# Designing a minibinder against a thioredoxin from Bacilli

A methionine in a strand near the N terminus marked this site, its backbone available for pairing and its flexible, nonpolar side chain available for packing. The target was a protein from Bacilli annotated as a thiol-disulfide isomerase and thioredoxin, and the binder was 63 residues long. All structures and binding effects described here were computed, and none was measured.

Target sequence: MGGITMDAQEQQLTDQEILDAIKTGKKMLFFTAGWCPDCAFIKPVMPEIEAEYDQYDWITVDRDANIKIAQKFGVMGIPSFIALEDGEEIGRFVNGDRKTRQEVEAFVDSIGK

Starting binder: PPPAIILIFIRRNFGYDNEDIIYRPFRRDGRRFYYFEFRDRDGNIVIIIYDGDRKTITVFIIP

Co-folded model of the target and the binder:
Amino acid sequence: MGGITMDAQEQQLTDQEILDAIKTGKKMLFFTAGWCPDCAFIKPVMPEIEAEYDQYDWITVDRDANIKIAQKFGVMGIPSFIALEDGEEIGRFVNGDRKTRQEVEAFVDSIGK
Amino acid sequence: PPPAIILIFIRRNFGYDNEDIIYRPFRRDGRRFYYFEFRDRDGNIVIIIYDGDRKTITVFIIP
Repeated sequence: MGGITMDAQEQQLTDQEILDAIKTGKKMLFFTAGWCPDCAFIKPVMPEIEAEYDQYDWITVDRDANIKIAQKFGVMGIPSFIALEDGEEIGRFVNGDRKTRQEVEAFVDSIGK
Repeated sequence: PPPAIILIFIRRNFGYDNEDIIYRPFRRDGRRFYYFEFRDRDGNIVIIIYDGDRKTITVFIIP
């Protein structure tokens, strides 16, 4: 029996799907875009970061495709991160600067457990 | 908690009201995997394995 395999990141989430998803649990929004060189710098290590902080459900938000979500959270610069718990923002690391793995880890650590 | 991207995938492809989803995270060779099992509306067994590191979804449908 063979399965059908597909790339989950080719599934572009709608604004409403993102809004519904962030209502419950611990969520980490990762704002990015395909054209973004600073995002390309951090993307290769994101799976390791996500595995390290697996208490969060990490949700990729395309800043252009989901521009209304970015506007709602006041995110213009990317890559950027916003942490939520049960629909309430508990932390943010938002600016247009390139971010290192260590900086992202320090941000997530600063939120606490 | 199950990754939202997979819950959304299940809703889009199989309907939202499937309450009997079996969900089991596991690791294999240090990689994060997520196992989902449910019945679709036609009674088929659907198994989904999500590789959380490579971001790949594999779907098996068993009539």

In the starting model, the binder's fourth strand paired with the target's backbone at Ile4, Met6 and Ala8. Its first helix lay against the target's Met6, Ala8, Gln11, Leu13 and Glu17, while arginines on its first and second strands reached the target's Asp54 and Glu50. Each trial mutated the template, meaning the best binder so far, and was compared with it.

## 1. Arg28Ile and Lys55Tyr

Introducing Arg28Ile and Lys55Tyr gave a large improvement in predicted binding. Position 28, on the first strand, had no lasting contact before or after. On the fourth strand, Lys55 had touched the target's Gln9 and formed a salt bridge with its Glu50. Tyr55 kept the Gln9 contact and the backbone bond to Ala8, spread against Pro47 and Glu50, and hydrogen-bonded to Glu50. The binder's Arg27 also gained a bond to the target's Ala51 backbone.

A ring that covers proline while offering a hydroxyl to glutamate plausibly suited this patch, although neither mutation was tested alone. Both entered the template.

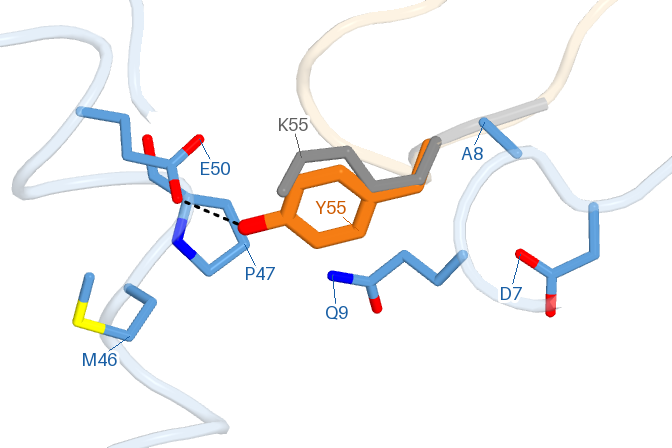
Lys55Tyr beside the target's Gln9, Pro47 and Glu50, with the old side chain gray, the new one orange and target residues blue. The close-ups each come from a single predicted structure, whose polar contacts are dashed; a bond that most other predictions lack is treated as absent in the text.

## 2. Tyr55His and Thr58Leu

Given Tyr55His and Thr58Leu, the model expected greatly diminished binding. His55 hydrogen-bonded to the target's Gln9 but no longer reached Pro47 or Glu50. Further along the strand, Leu58 rested against the target's Gly3 and Thr5 but could not make threonine's hydrogen bond to Thr5. The smaller ring, the missing hydroxyl at 58, or both may have been responsible. The template was retained.

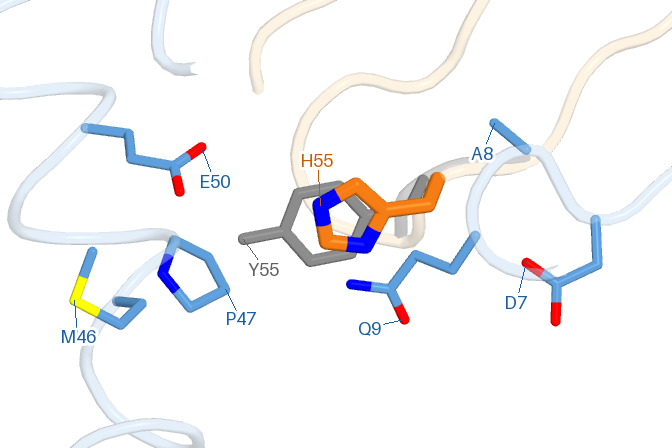
Tyr55His with the target's Gln9, Pro47 and Glu50.

## 3. Arg12Tyr and Val59Tyr

As the model saw it, Arg12Tyr with Val59Tyr was a large loss for binding, and the binder could not be placed reliably. In the template, Arg12 on the helix had formed a salt bridge with the target's Glu17 and a hydrogen bond to its Gln12 backbone. Val59 had paired with the backbone of the target's Ile4. Tyrosine lacks the charge needed at 12, and its bulk might have crowded the paired strands at 59. Neither was kept.

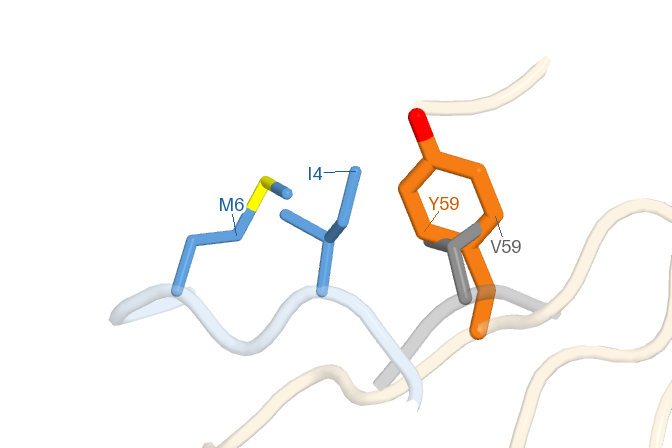
Val59Tyr, laid onto the template's pose, near the target's Ile4 and Met6.

## 4. Asn18Gly and Phe60Tyr

Introducing Asn18Gly and Phe60Tyr produced essentially no shift in predicted binding. Loop position 18 stayed clear of the target. Tyr60, on the fourth strand, lay over the target's Gly2 and Gly3 just as phenylalanine had. Glycines leave the backbone exposed to a flat ring, and the added hydroxyl found no evident partner. The template stayed as it was.

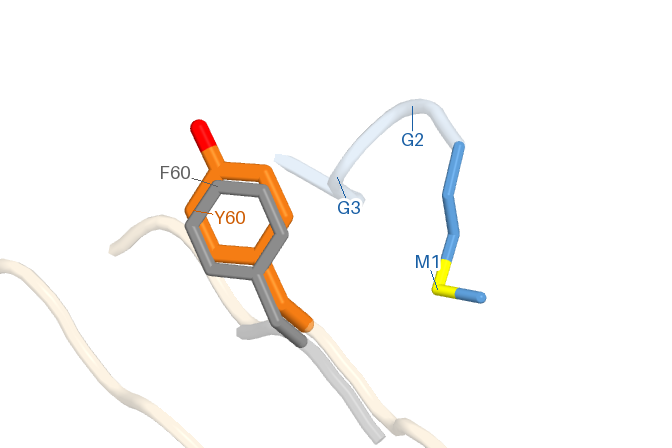
Phe60Tyr beside the target's Met1, Gly2 and Gly3.

## 5. Arg27Ile and Tyr50Phe

With Arg27Ile and Tyr50Phe, expected binding fell sharply, and no dependable arrangement of the complex emerged. Arg27 had bonded to the target's Ala51 backbone and formed a salt bridge with Asp54, neither of which an isoleucine side chain can do. Tyr50, on the third strand, had touched the target's Ala8, and phenylalanine preserved its ring. The arginine therefore seemed the likelier cause, though this was not isolated. Both mutations were discarded.

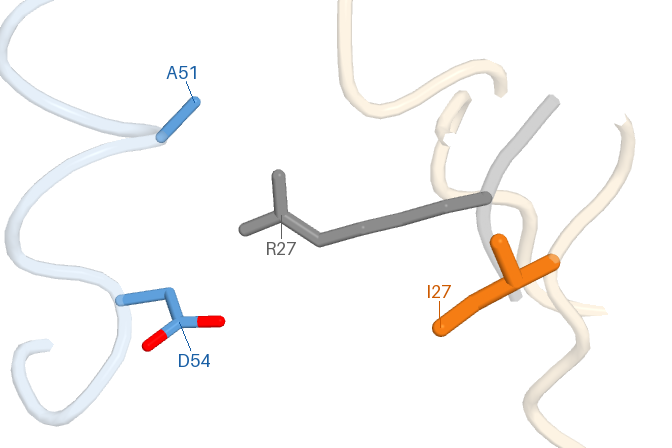
Arg27Ile with the target's Ala51 and Asp54.

## 6. Phe9Ala and Thr58Val

The model read Phe9Ala with Thr58Val as a major setback for binding. Phe9 on the helix had covered the target's Met6 and Gln11, whereas alanine only grazed Gln11. Val58, similar to threonine in shape, kept the target's Gly3 but lost the hydrogen bond to Thr5. The binder's Tyr55 also stopped packing against the target's Glu50. New contacts elsewhere, including the binder's Ile57 against the target's Met6, apparently did not compensate, and the template stood.

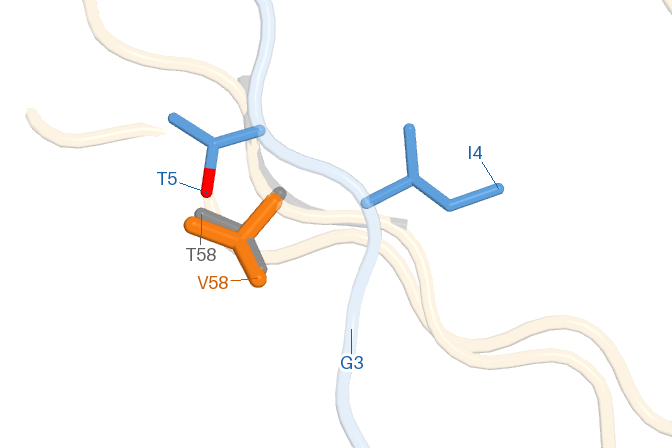
Thr58Val beside the target's Gly3, Ile4 and Thr5.

## 7. Ile8Pro and Tyr55Phe

Introducing Ile8Pro and Tyr55Phe brought a steep decline in predicted binding and left the binder's position uncertain. Ile8 had nestled against the target's Leu13 and Glu17. Proline lacks a backbone amide hydrogen and could have distorted the helix. Phe55 lacked the hydroxyl that had bonded to the target's Glu50, but alongside so disruptive a change, the value of that hydroxyl could not be judged. Neither went forward.

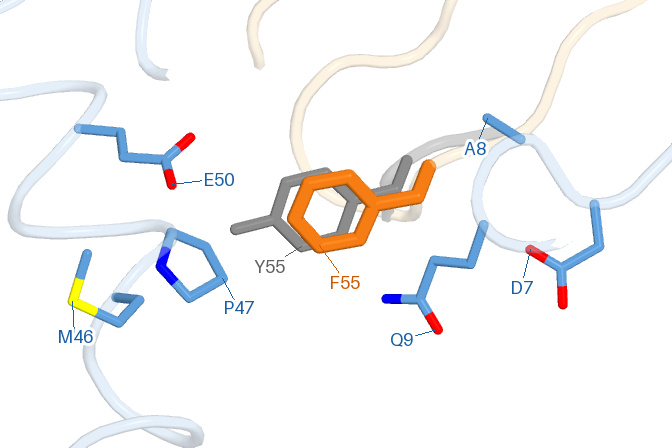
Tyr55Phe with the target's Gln9, Pro47 and Glu50.

## 8. Ile5Thr and Phe9Val

Given Ile5Thr and Phe9Val, the model expected much weaker binding. Ile5 had touched the target's Ala8 and made a backbone hydrogen bond with Gln11, while threonine merely brushed Leu13, Trp58 and Ile59. Val9 still met the target's Gln11 but fell short of Met6. The binder's Ile57 shifted from the target's Ala8 to Met6. Shrinking both side chains probably loosened the helix's nonpolar face, and the template was kept.

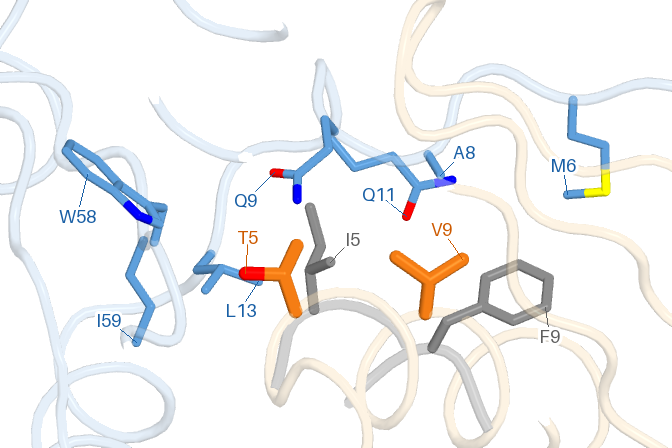
Ile5Thr and Phe9Val near the target's Met6, Ala8, Gln11 and Leu13.

## 9. Pro1Tyr and Phe60Asn

In the model's view, Pro1Tyr with Phe60Asn was a loss for binding. The N-terminal proline had only skimmed the target's Asp54 and Gln55, and tyrosine settled against Gly25 instead. Asn60 exchanged the ring's contact with the target's Gly2 and Gly3 for a hydrogen bond to the Gly3 backbone. An exposed hydrogen bond competes with water and may have been worth less than the ring's coverage. The pair was dropped.

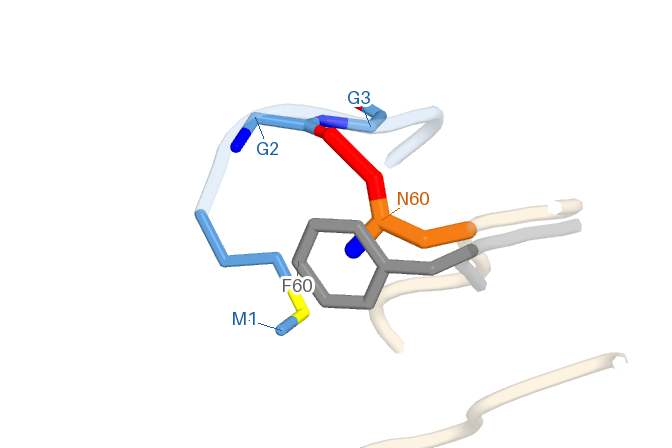
Phe60Asn beside the target's Met1, Gly2 and Gly3.

## 10. Ala4Gln and Phe60Arg

Introducing Ala4Gln and Phe60Arg caused a large drop in predicted binding, with no trustworthy placement of the binder. Ala4, at the start of the helix, had made a backbone hydrogen bond to the target's Asp57, an approach that a longer side chain might obstruct. Arg60 put a flexible, charged group where a ring had covered the target's glycines. Either could have mattered, and the template was unchanged.

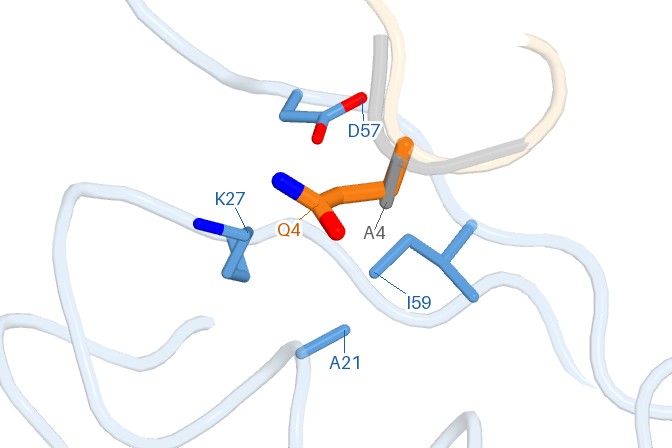
Ala4Gln near the target's Ala21, Lys27, Asp57 and Ile59.

## 11. Ile57Val and Phe60Tyr

With Ile57Val and Phe60Tyr, the model expected diminished binding. Val57 preserved the backbone pairing with the target's Met6 and the contact with Ala8, and Tyr60 still covered Gly2 and Gly3, so the contacts offered no explanation. Because Phe60Tyr had appeared harmless in trial 4, suspicion fell on the shorter valine, which may have filled the space less completely. Neither mutation was adopted.

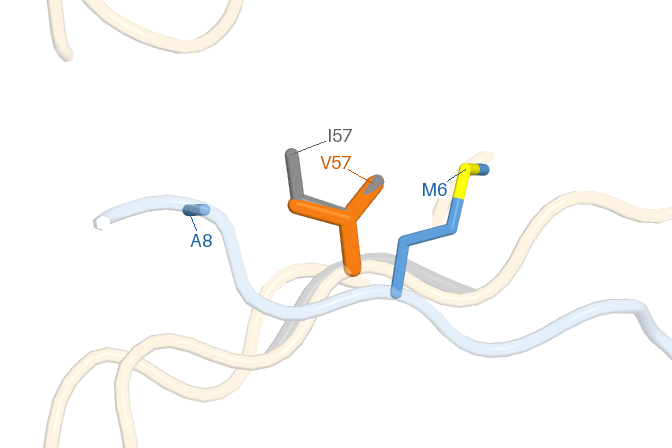
Ile57Val with the target's Met6 and Ala8.

## 12. Pro3Ser and Ile5Val

The model counted Pro3Ser with Ile5Val as a heavy loss for binding. Ser3, just before the helix, grazed the target's Asp57 as proline had, and Val5 kept isoleucine's contacts with Ala8 and Gln11. The visible change lay elsewhere, as the binder's Arg27 let go of the target's Ala51 and Asp54. A looser helix start might have shifted the binder, but the local contacts did not explain the result. The template remained.

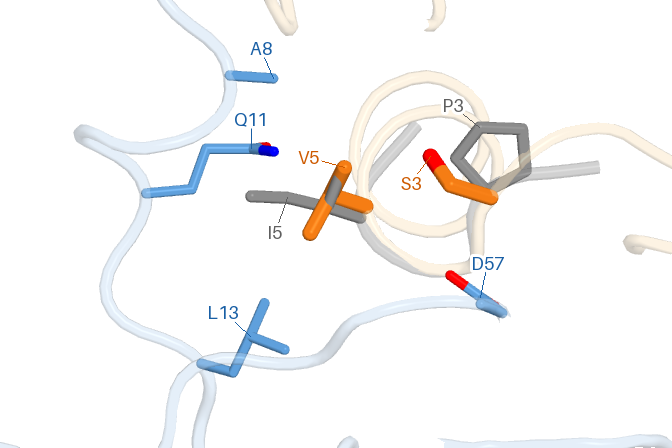
Ile5Val and Pro3Ser near the target's Ala8, Gln11, Leu13 and Asp57.

## 13. Arg32Leu and Tyr55Ala

Introducing Arg32Leu and Tyr55Ala greatly reduced predicted binding, and the model could not settle on a complex. Arg32 had lain against the target's Glu50 and Ala51 and formed a salt bridge with Glu50. Leucine removed that charge, while Ala55 removed both the ring over the target's Pro47 and the hydroxyl directed at Glu50. The glutamate thus lost its polar partners, a plausible cause of the decline. Both mutations were set aside.

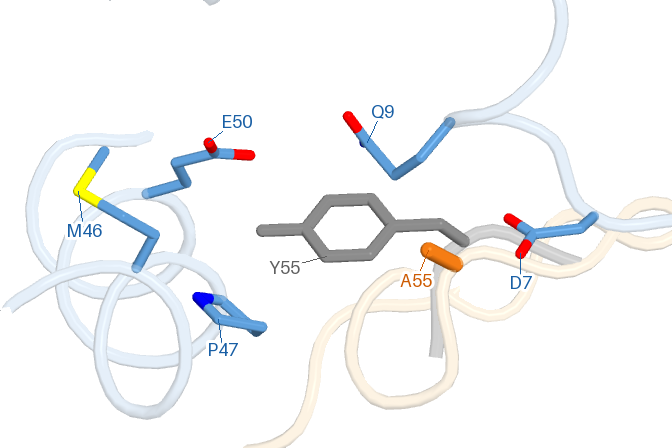
Tyr55Ala with the target's Gln9, Pro47 and Glu50.

## 14. Arg27Gln and Gly52Ala

Given Arg27Gln and Gly52Ala, expected binding was weaker. Glutamine, polar but shorter and uncharged, held neither the target's Ala51 nor Asp54. Loop residue Gly52 had lightly touched the target's Pro47 and Glu50, whereas alanine made no persistent contact. The binder's Arg32 also lost its hold on Glu50. Together with trial 5, this suggested that position 27 benefited from arginine's reach and charge. The template was retained.

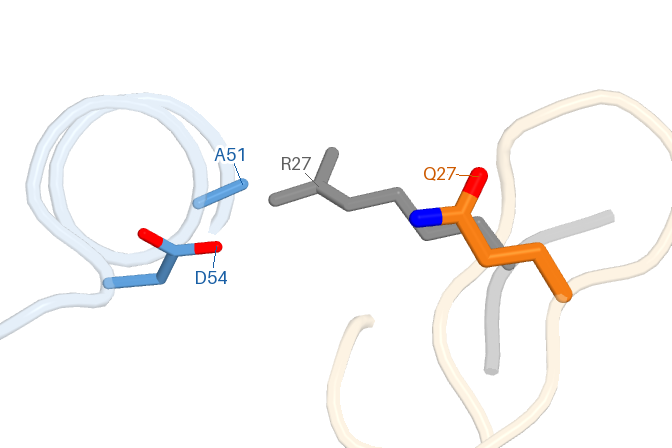
Arg27Gln with the target's Ala51 and Asp54.

## 15. Tyr55Arg and Thr56Arg

As modelled, Tyr55Arg with Thr56Arg was a large loss for binding. Arg55 behaved like the original lysine, touching the target's Gln9 and forming a salt bridge with Glu50 while leaving Pro47 uncovered. Thr56 had only skimmed the target's Thr5 and Met6, whereas Arg56 lay against Thr5, and the binder's Ile57 gained contact with Met6. A salt bridge again seemed a poor substitute for the tyrosine ring. The pair was not adopted.

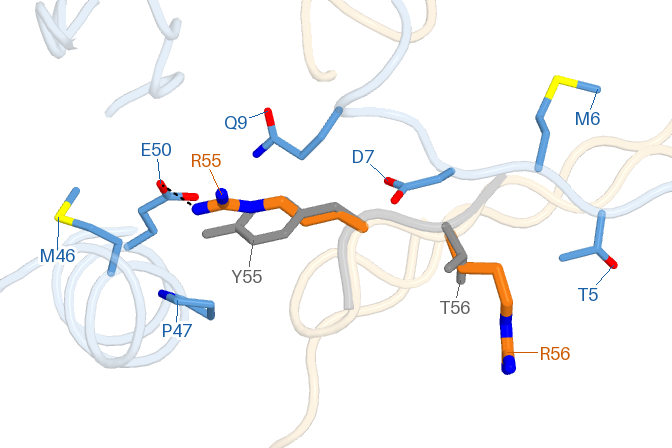
Tyr55Arg and Thr56Arg near the target's Thr5, Gln9, Pro47 and Glu50.

## 16. Pro25Tyr and Thr56Arg

Introducing Pro25Tyr and Thr56Arg improved predicted binding. Pro25, on the first strand, had made no lasting contact, but tyrosine leaned against the target's Asp54 and hydrogen-bonded to it. Arg56 again met the target's Thr5, and the binder's Ile57 again reached Met6, although its Thr58 lost the hydrogen bond to Thr5.

Tyrosine's new hold on the aspartate was an attractive explanation, but Pro25Tyr was never tested alone. Since Arg56 was present here too, the predicted loss in trial 15 probably arose at position 55. Both mutations entered the template.

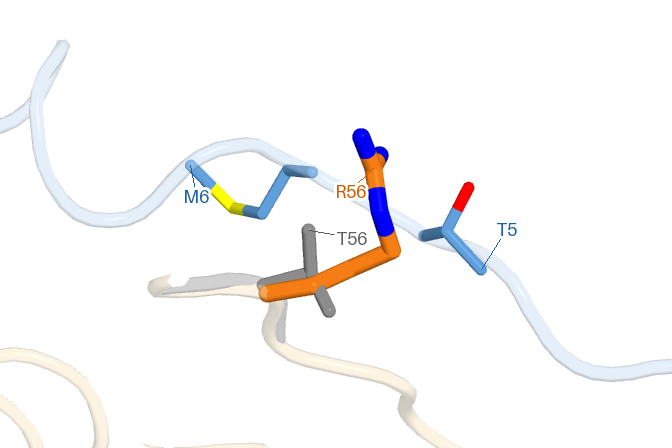
Thr56Arg beside the target's Thr5 and Met6.

## The resulting design

The design from trial 16 was the best overall, carrying Pro25Tyr, Arg28Ile, Lys55Tyr and Thr56Arg. Its predicted binding was far better than that of the starting binder, and its interface was modelled with confidence.

Final binder: PPPAIILIFIRRNFGYDNEDIIYRYFRIDGRRFYYFEFRDRDGNIVIIIYDGDRYRITVFIIP

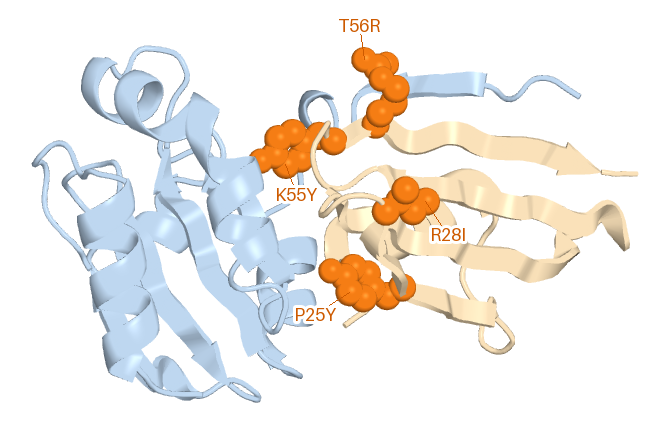
The final complex, with the target pale blue, the binder pale orange and the side chains that differ from the start as orange spheres.

## What the predictions favored

Because mutations came in pairs, the preferences at individual positions remained inferences. The predictions favored a binder strand paired through positions 55, 57 and 59 with the target's Ala8, Met6 and Ile4. Along it, they favored tyrosine at 55 to cover the target's Pro47 and bond to Glu50, isoleucine at 57, and phenylalanine or tyrosine at 60 over the target's glycines. Arginine was accommodated at 56.

On the binder's helix, they favored a small residue at 4 and substantial nonpolar side chains at 5, 8 and 9. Around the edges, they favored Arg12, Arg27 and Arg32 facing the target's Glu17, Asp54 and Glu50, respectively, with Tyr25 also engaging Asp54.

The changes to avoid, on these predictions, were removing those arginines, shrinking the nonpolar side chains, putting proline within the helix or a bulky ring at 59, replacing Thr58 with a nonpolar residue, and trading the rings at 55 or 60 for small or charged groups.